The target was an alpha/beta hydrolase from Flavobacteriaceae.

Target sequence: MQLTIQKSKSLLSLIFLFLTFQVVAQDQNLTGSWEGTLTTQGVELPVIFNISKAEGGYSSTMDSPAQGATGIPMDETKVSGNEITILFQQSGIKYVAKLEGDKLQGTFYQAGLELPLKMTKVDK

Starting nanobody, numbered sequentially along the chain: QVQLQESGGGLVQAGGSLRLSCAVSGIISLIPGMYWYRQAPGKQRELVAIINIGGSTDYADSAKGRFTISRDNTKNTVYLQMDNLKPEDTAVYYCNAKLLVGSYWGQGTQVTVSS

This is the structural model for those sequences.
């Protein structure tokens, strides 16, 4: 009976630790630098979104390596469940994606283009 | 960097046509979106037409059926064909290029439509 109680406490501790790891991993899965490449009509445009937690939600910046541009603040970064929406009004850009595993699977919109954009997190 | 220069504006009678040109410095095929805007005296600048790198177009309601945007990547030029012009089309017309980062404007070309 005491051995059974100790095993139950150890199992509950492992389940609690696993649950807390899952919650922390889910928050960490959205934050970070996400790299992808837009391809259309034989043109390839690399794009990076740097997503971070901000007061009251999320914020992001964009890098455009082909232009030598880094850290351009996005106007909105909305997260609802596993879905993220990023808006940049200066360039008329919208990105809508779902976090599926360790990848963002989404669609990039600009000037009537609707381009698939898969992104992977980079270690930096 | 992108530099834009509009041309082809002028004075035209109502019902007439004009073709505007926008010469683009750099490789136009690397620009996701090209736009025409216009600004009448005392009014805010308004969108007229869009053409994307894939050749798809869209128009403001006021331009549909009368205006046609096109691009010639070999000449690095975007065009706005304006048909059945009306006095309310009188404005300075601006070419605009949007990359991933940056929105670049020409200096504009005046279109004046007389009744």
């Amino acid at each position: 009976m005491q051995l059974t109680i100790q095993k139950s406490k150890s199992l509950l501790s492992l389940i609690f630790l696993f649950l807390t790891f899952q919650v922390v991993a889910q928050d960490q899965n959205l934050t970070g630098s996400w790299e992808g490449t837009l391809t259309t009509q034989g043109v390839e445009l690399p794009v990076i979104f740097n997503i971070s937690k901000a007061e009251g939600g999320y914020s992001s910046t964009m890098d455009s390596p082909a232009q030598g541009a880094t850290g351009i603040p996005m106007d909105e970064t909305k997260v609802s469940g596993n879905e993220i929406t990023i808006l940049f009004q200066q360039s008329g850009i919208k990105y809508v994606a779902k976090l599926e595993g360790d990848k963002l699977q989404g669609t990039f919109y600009q000037a009537g283009l609707e381009l698939p954009l898969k992104m992977t997190k980079v270690d930096k | 960097q992108v530099q834009l220069q509009e041309s082809g504006g002028g004075l035209v009678q109502a019902g007439g046509s004009l073709r505007l040109s926008c010469a683009v410095s750099g490789i136009i095929s690397l620009i996701p979106g090209m736009y025409w805007y216009r600004q009448a005296p005392g009014k805010q600048r308004e969108l007229v037409a869009i053409i994307n790198i894939g050749g798809s177009t869209d128009y403001a309601d006021s331009a549909k059926g009368r205006f046609t945007i096109s691009r010639d990547n070999t000449k690095n030029t975007v065009y706005l064909q304006m048909d059945n012009l009306k006095p309310e089309d009188t404005a300075v017309y601006y070419c605009n290029a949007k990359l991933l980062v940056g929105s670049y404007w020409g200096q504009g070309t005046q279109v004046t439509v007389s009744s």

All structures and outcomes here were computed rather than measured, with the effect of each substitution inferred from a prediction of the interface.

## Design 1: I53T and K98Q

We began with I53T in the binder's CDR2 and K98Q in CDR3. I53 had rested against the target's T40, V43 and L113, and K98 against its S91. The design ranked lower than the starting nanobody, which remained the parent, the sequence on which the next substitutions were made. No reliable binding pose emerged. A smaller, more polar threonine may have covered that largely hydrophobic patch poorly, although the two substitutions were not separated here.

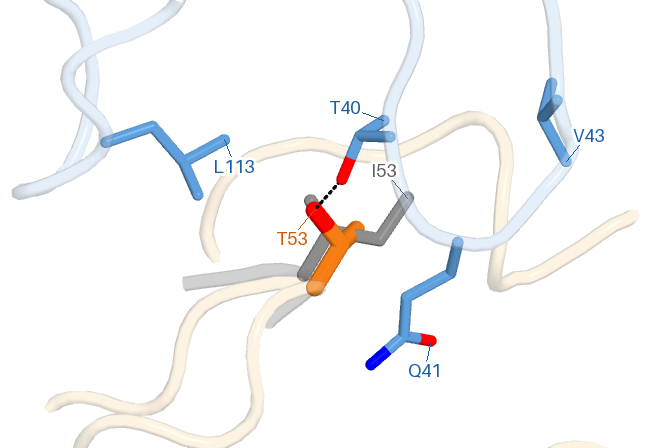
I53T near target T40, V43 and L113, with the old side chain in gray, the new one in orange and target residues in blue. Each close-up shows one of several predicted models, with close polar atoms joined by dashes; the text follows the consensus of the predictions, so the two can differ.

## Design 2: P32M and L100I

In CDR1, P32 had touched the target's Q110. In CDR3, L100 had contacted target S64 and F108 and hydrogen-bonded through its backbone to S91. With P32M and L100I, predicted binding was stronger, and this became the parent.

M32 stayed against Q110, while I100 met target L45 and M62 and added a backbone hydrogen bond to Q110. The binder's L30 gained target A66, but L99 lost its bond to target S91, and V101 lost target A69. Better hydrophobic packing may have helped, though neither substitution could be credited alone.

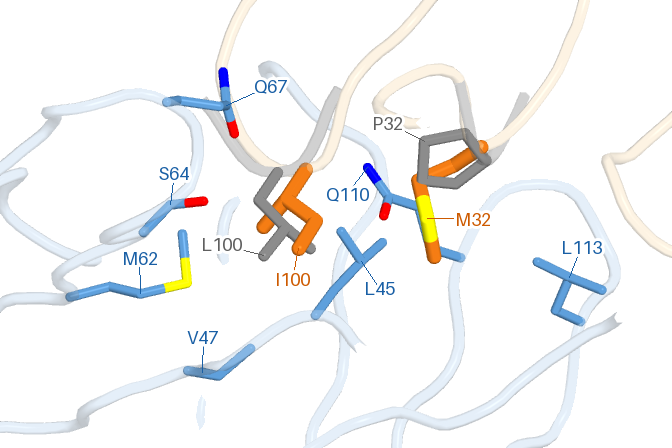
L100I and P32M beside target L45, M62, Q110 and L113.

## Design 3: I100T and G102N

I100T altered the residue lying against target L45 and M62, and G102N replaced a glycine whose backbone bonded to target S91. The design came out far behind in the prediction, with no dependable pose. Threonine put a hydroxyl into hydrophobic surroundings, and asparagine may have crowded the loop. Either could have been responsible.

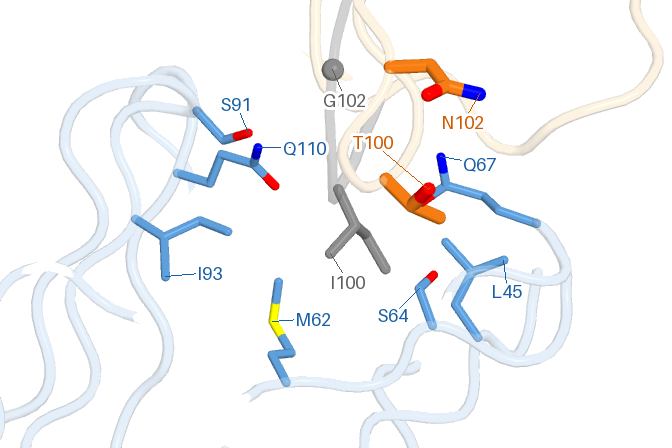
I100T and G102N overlaid on the parent's pose, near target L45, M62 and S91.

## Design 4: S29A and I100T

Next, I100T was paired with S29A in CDR1, where the serine had only grazed target V43 and L45. Predicted binding was much weaker, and the binder could not be placed with confidence. The threonine shared with the previous design was the natural suspect, probably too small and polar beside target L45 and M62, but it was never tested alone.

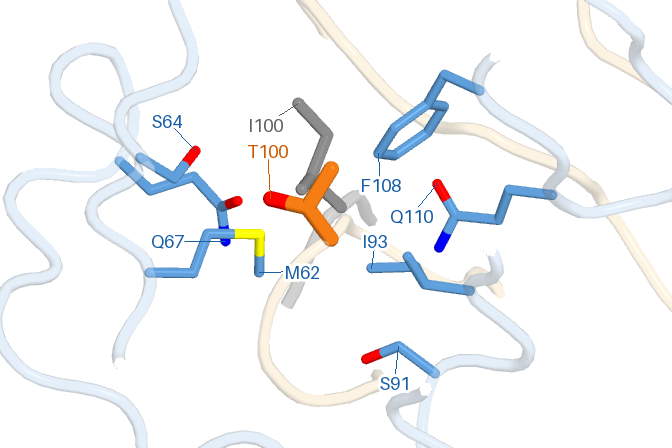
I100T overlaid on the parent's pose, among target M62, S64, F108 and Q110.

## Design 5: M32L

M32L exchanged the flexible methionine against target Q110 for a branched leucine. This ranked far lower than the parent. L32 contacted target L45 and L113 instead, and the binder's Y35 came against target A111. These looked like reasonable hydrophobic pairings, so the contacts did not explain the drop.

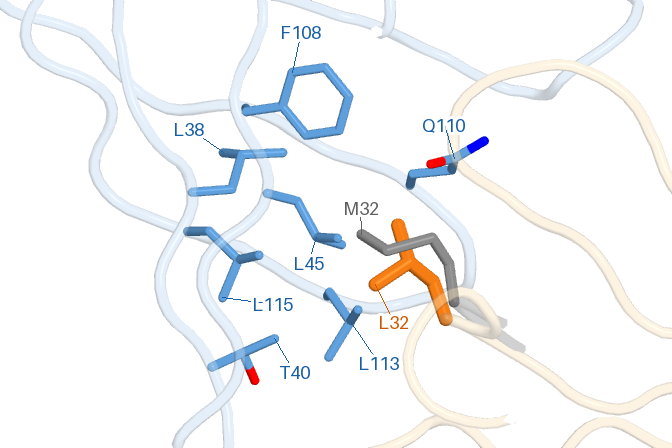
M32L with target L45, Q110 and L113 nearby.

## Design 6: I100R

I100R put arginine in place of the isoleucine that lay against target L45 and M62. The substitution was expected to hurt badly, and it left no credible pose. As a lone change, it gave direct evidence about position 100: a long, charged side chain probably could not be buried among those nonpolar neighbours.

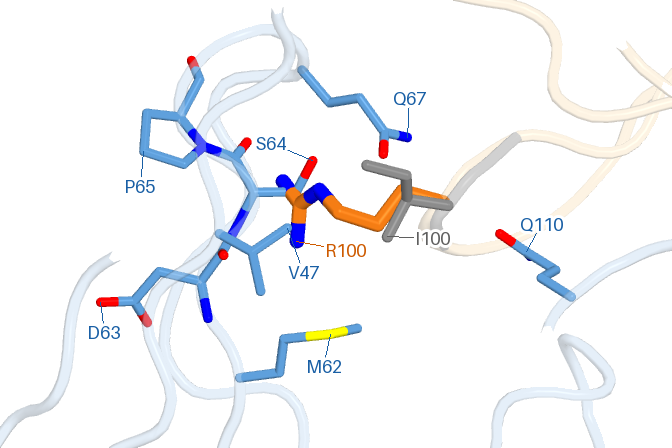
I100R overlaid on the parent's pose, near target V47, M62, S64 and Q67.

## Design 7: Y35M

Y35, at the end of CDR1, had made only glancing contact with target A111. Y35M came out far behind in the prediction, and its position on the target was uncertain. So faint a contact hardly accounted for this. The aromatic ring may instead have supported the nanobody's own loops.

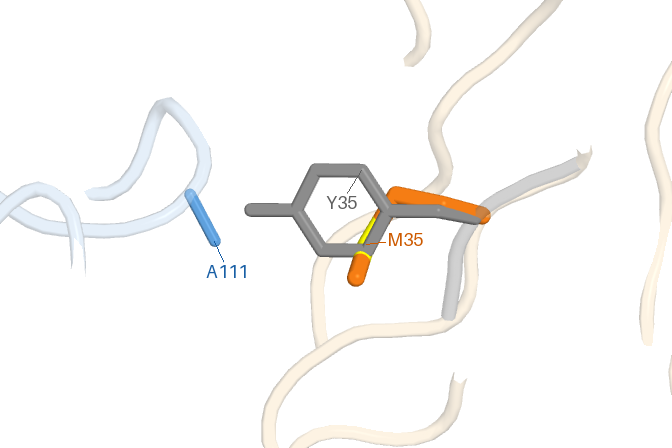
Y35M overlaid on the parent's pose, beside target A111.

## Design 8: S29Y and I100F

S29Y and I100F introduced aromatic rings, one where serine had brushed target V43 and L45, the other where isoleucine had met L45 and M62. Predicted binding was much weaker, with no convincing pose. Phenylalanine kept position 100 hydrophobic but may have been too bulky, and the tyrosine could equally have caused the trouble.

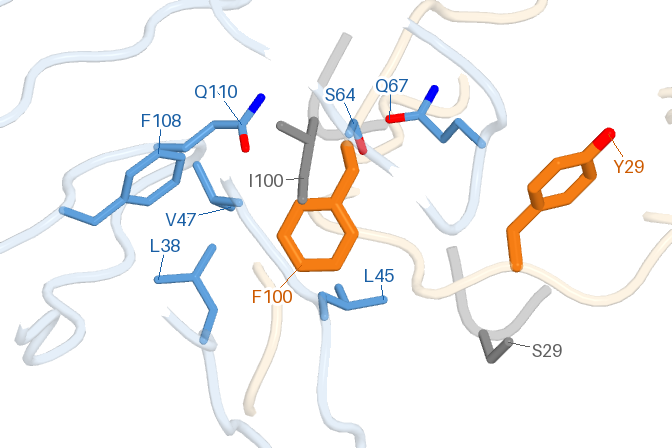
I100F and S29Y overlaid on the parent's pose, near target L38, L45 and F108.

## Design 9: V101L

V101L lengthened a CDR3 residue that had touched target I72 and bonded through its backbone to target Q67. It ranked about level with the parent and was not carried forward. L101 kept both interactions and reached target M62, S64 and F88, while the binder's K98 met target S91 and I100 met target L38. There was apparently room for a larger side chain, but the added contacts brought no clear predicted gain.

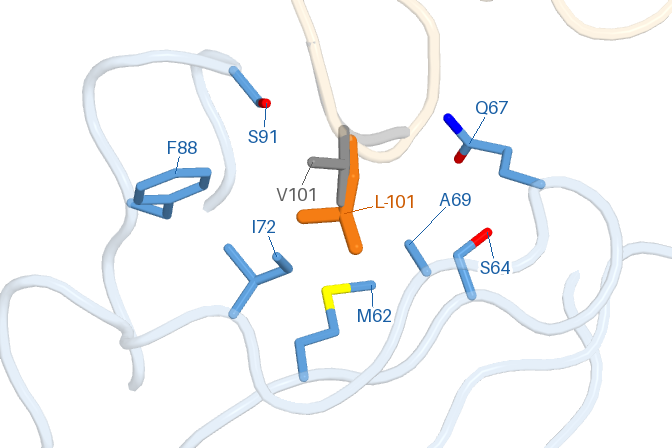
V101L among target M62, S64, I72 and F88.

## Design 10: S29T and G102S

S29T added a methyl group at the edge of target V43 and L45, and G102S gave a side chain to the glycine bonded to target S91. Together they were expected to hurt greatly, and no trustworthy pose was found. Position 102 may have needed glycine's small size or backbone freedom, although an effect of T29 could not be excluded.

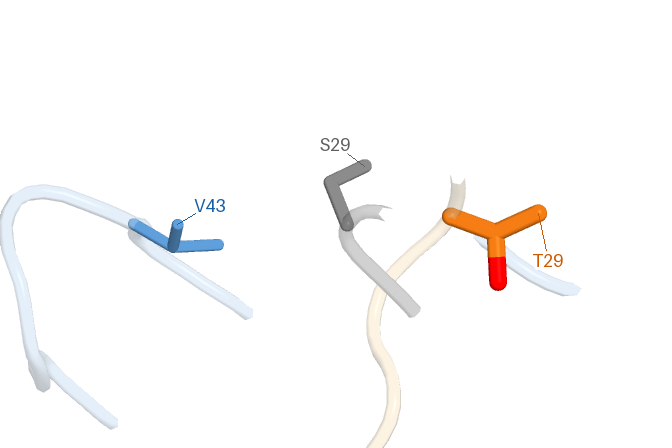
S29T overlaid on the parent's pose, next to target V43.

## Design 11: L30T and I53P

The binder's L30 had lain against target A66 and Q67, and its I53 against target T40 and L113. With L30T and I53P, the design ranked far lower and had no well-defined pose. Both substitutions removed hydrophobic surface, and proline may also have distorted CDR2, so the blame could not be divided.

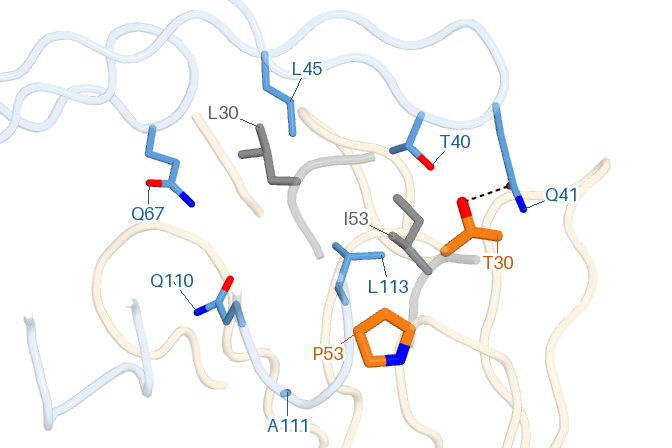
I53P and L30T with target T40, Q67 and L113.

## Design 12: K98Q

K98Q was now made alone, at a lysine that had no consistent target contact in this parent. It came out far ahead in the prediction and became the new parent. Q98 settled against target S91, and the binder's M32 gained target L113. A shorter, neutral amide may have been easier to accommodate there than a charged amine. In hindsight, this pointed to I53T as the likely liability in design 1, although the parent had changed in between.

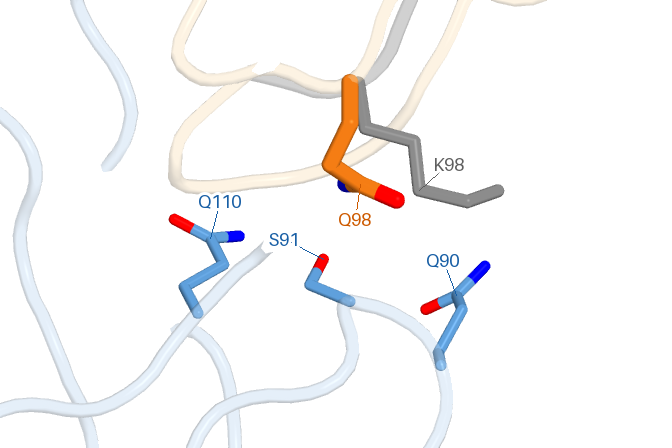
K98Q beside target Q90, S91 and Q110.

## Design 13: I100L

I100L restored the original leucine where isoleucine had contacted target L45 and M62. Predicted binding was essentially unchanged, so the parent kept I100. Leucine met target L38, L45 and F108 and preserved the backbone bonds to S91 and Q110. The site seemed to accept either isomer, which hinted that P32M had mattered more in design 2.

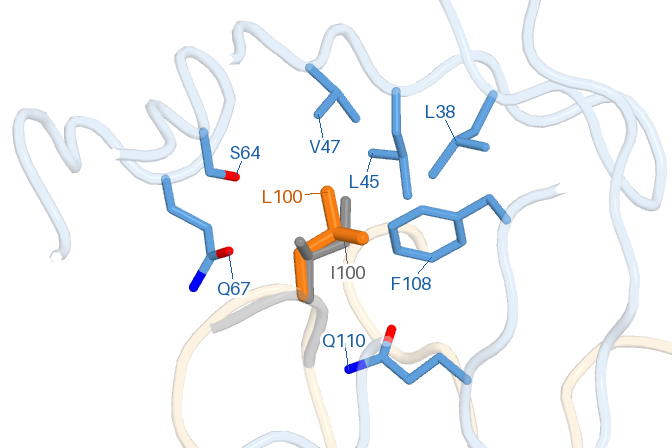
I100L among target L38, L45, F108 and Q110.

## Design 14: N52L and L99R

N52L replaced a CDR2 asparagine that had hydrogen-bonded to the backbone of target A111 and touched A111 and L113. L99R changed a CDR3 leucine lying against target Q67, with a backbone bond to Q110. The design ranked far lower.

L52 contacted target G112 and L113 but could not make the hydrogen bond. R99 kept the leucine's interactions. The binder's M32 gained target L45, while Q98 and G102 lost their interactions with target S91. The missing bond to A111 was a plausible cause, but the arginine might also have unsettled CDR3.

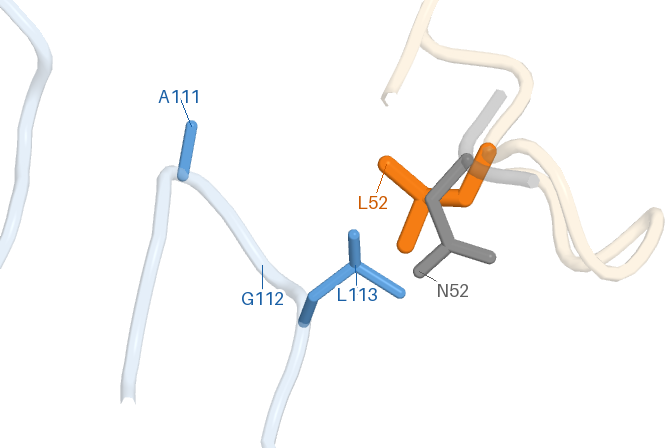
N52L against target A111, G112 and L113.

## Design 15: N52S

N52S, on its own, shortened the side chain bonded to target A111 while keeping it polar. Predicted binding was weaker. S52 retained only the contact with target L113, and a new contact between binder I100 and target L38 did not compensate. Serine was probably too short to reach the backbone as asparagine had.

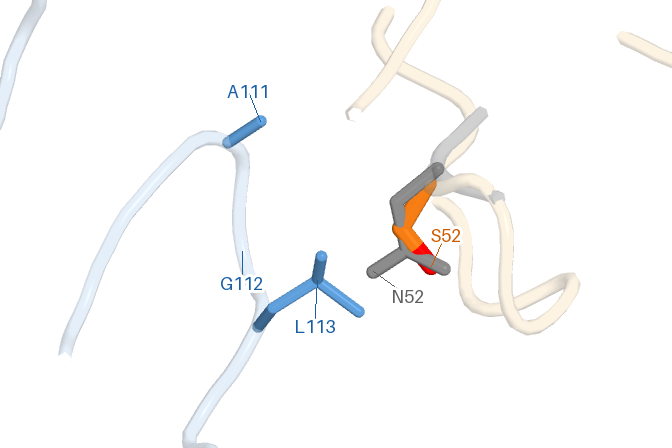
N52S near target A111, G112 and L113.

## Design 16: G33A and V101I

G33A enlarged a CDR1 residue that had skimmed target A111, and V101I enlarged the one against target I72. The pair was expected to help, and this design became the parent.

A33 still only skimmed A111. I101 kept I72 and the backbone bond to target Q67, and added M62 and F88. The binder's Q98 traded packing for a hydrogen bond to the backbone of target S91, while M32 lost target Q110 and N52 lost its packing on A111 but kept its bond. Leucine at 101 had reached the same hydrophobic residues without clear benefit, so extra contact was not a sufficient explanation. Isoleucine's shape, a CDR1 stiffened by alanine, or both may have contributed.

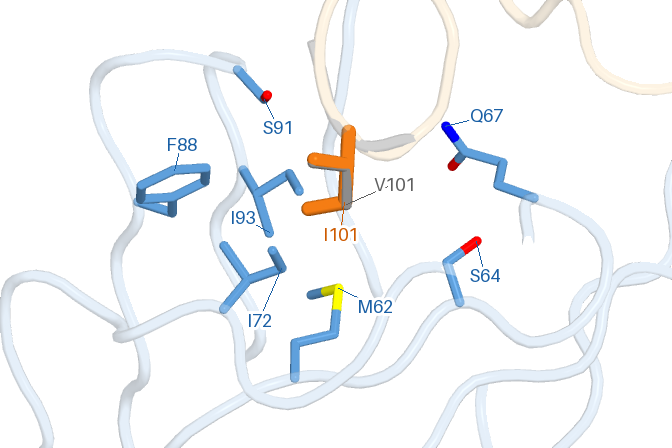
V101I among target M62, Q67, I72 and F88.

## Design 17: S29R and N52M

S29R replaced a serine now resting on target V43, and N52M replaced the asparagine bonded to target A111. This came out far behind in the prediction. R29 only brushed target V43 and L45, and M52 touched G112 and L113 without the hydrogen bond. The binder's I53 gained target V43, but Q1 lost target Q67 and I50 lost target A111. The result fitted a preference for asparagine at 52, though the bulky arginine may have shared the blame.

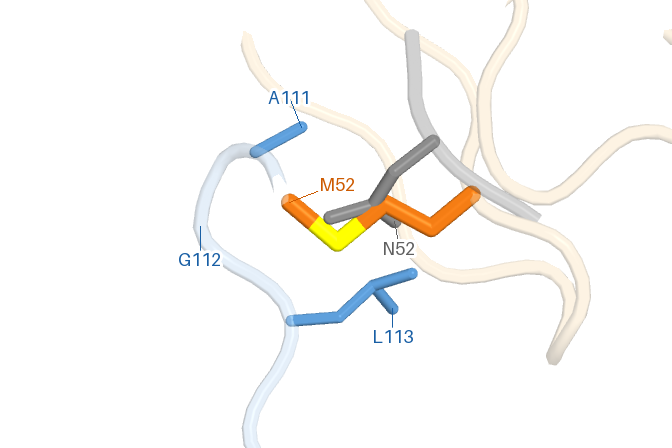
N52M beside target A111, G112 and L113.

## The best design and what the target favored

Design 16 was the best overall, carrying P32M, G33A, K98Q, L100I and V101I. It ranked far higher than the starting nanobody, with a confidently predicted interface.

Final sequence: QVQLQESGGGLVQAGGSLRLSCAVSGIISLIMAMYWYRQAPGKQRELVAIINIGGSTDYADSAKGRFTISRDNTKNTVYLQMDNLKPEDTAVYYCNAQLIIGSYWGQGTQVTVSS

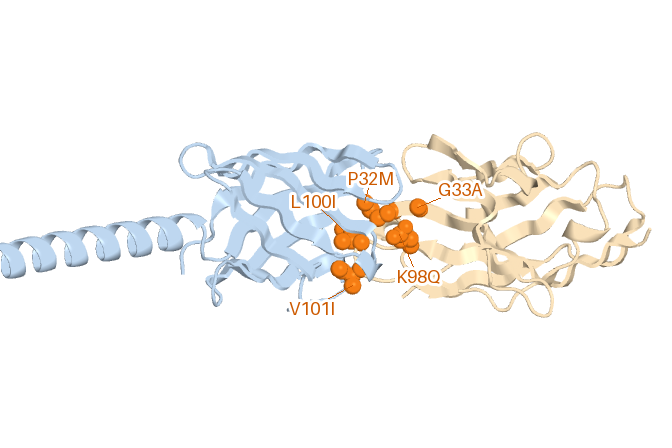
The whole final complex, with the target in pale blue, the binder in pale orange and side chains that differ from the start as orange spheres.

The predictions favored a CDR3 whose backbone at positions 99 to 102 hydrogen-bonded to target Q67, S91 and Q110, with aliphatic side chains covering the hydrophobic surface alongside. Binder position 100 suited isoleucine or leucine, near target L38 and L45. Position 101 accepted valine, leucine or isoleucine against target I72, the larger two reaching M62 and F88. At 98, neutral glutamine beside target S91 was strongly preferred to lysine.

In the other loops, the predictions favored asparagine at 52, able to reach the backbone of target A111, methionine over leucine at 32, and tyrosine over methionine at 35. They also supported keeping I53 against target T40 and L113, L30 against target A66 and Q67, and S29, L99 and G102, although those positions were only changed in pairs.

The clearest things to avoid, by these predictions, were arginine at 100 and giving up the hydrogen bond at 52. Threonine or phenylalanine at 100 and any side chain at 102 were also suspect, on less direct evidence.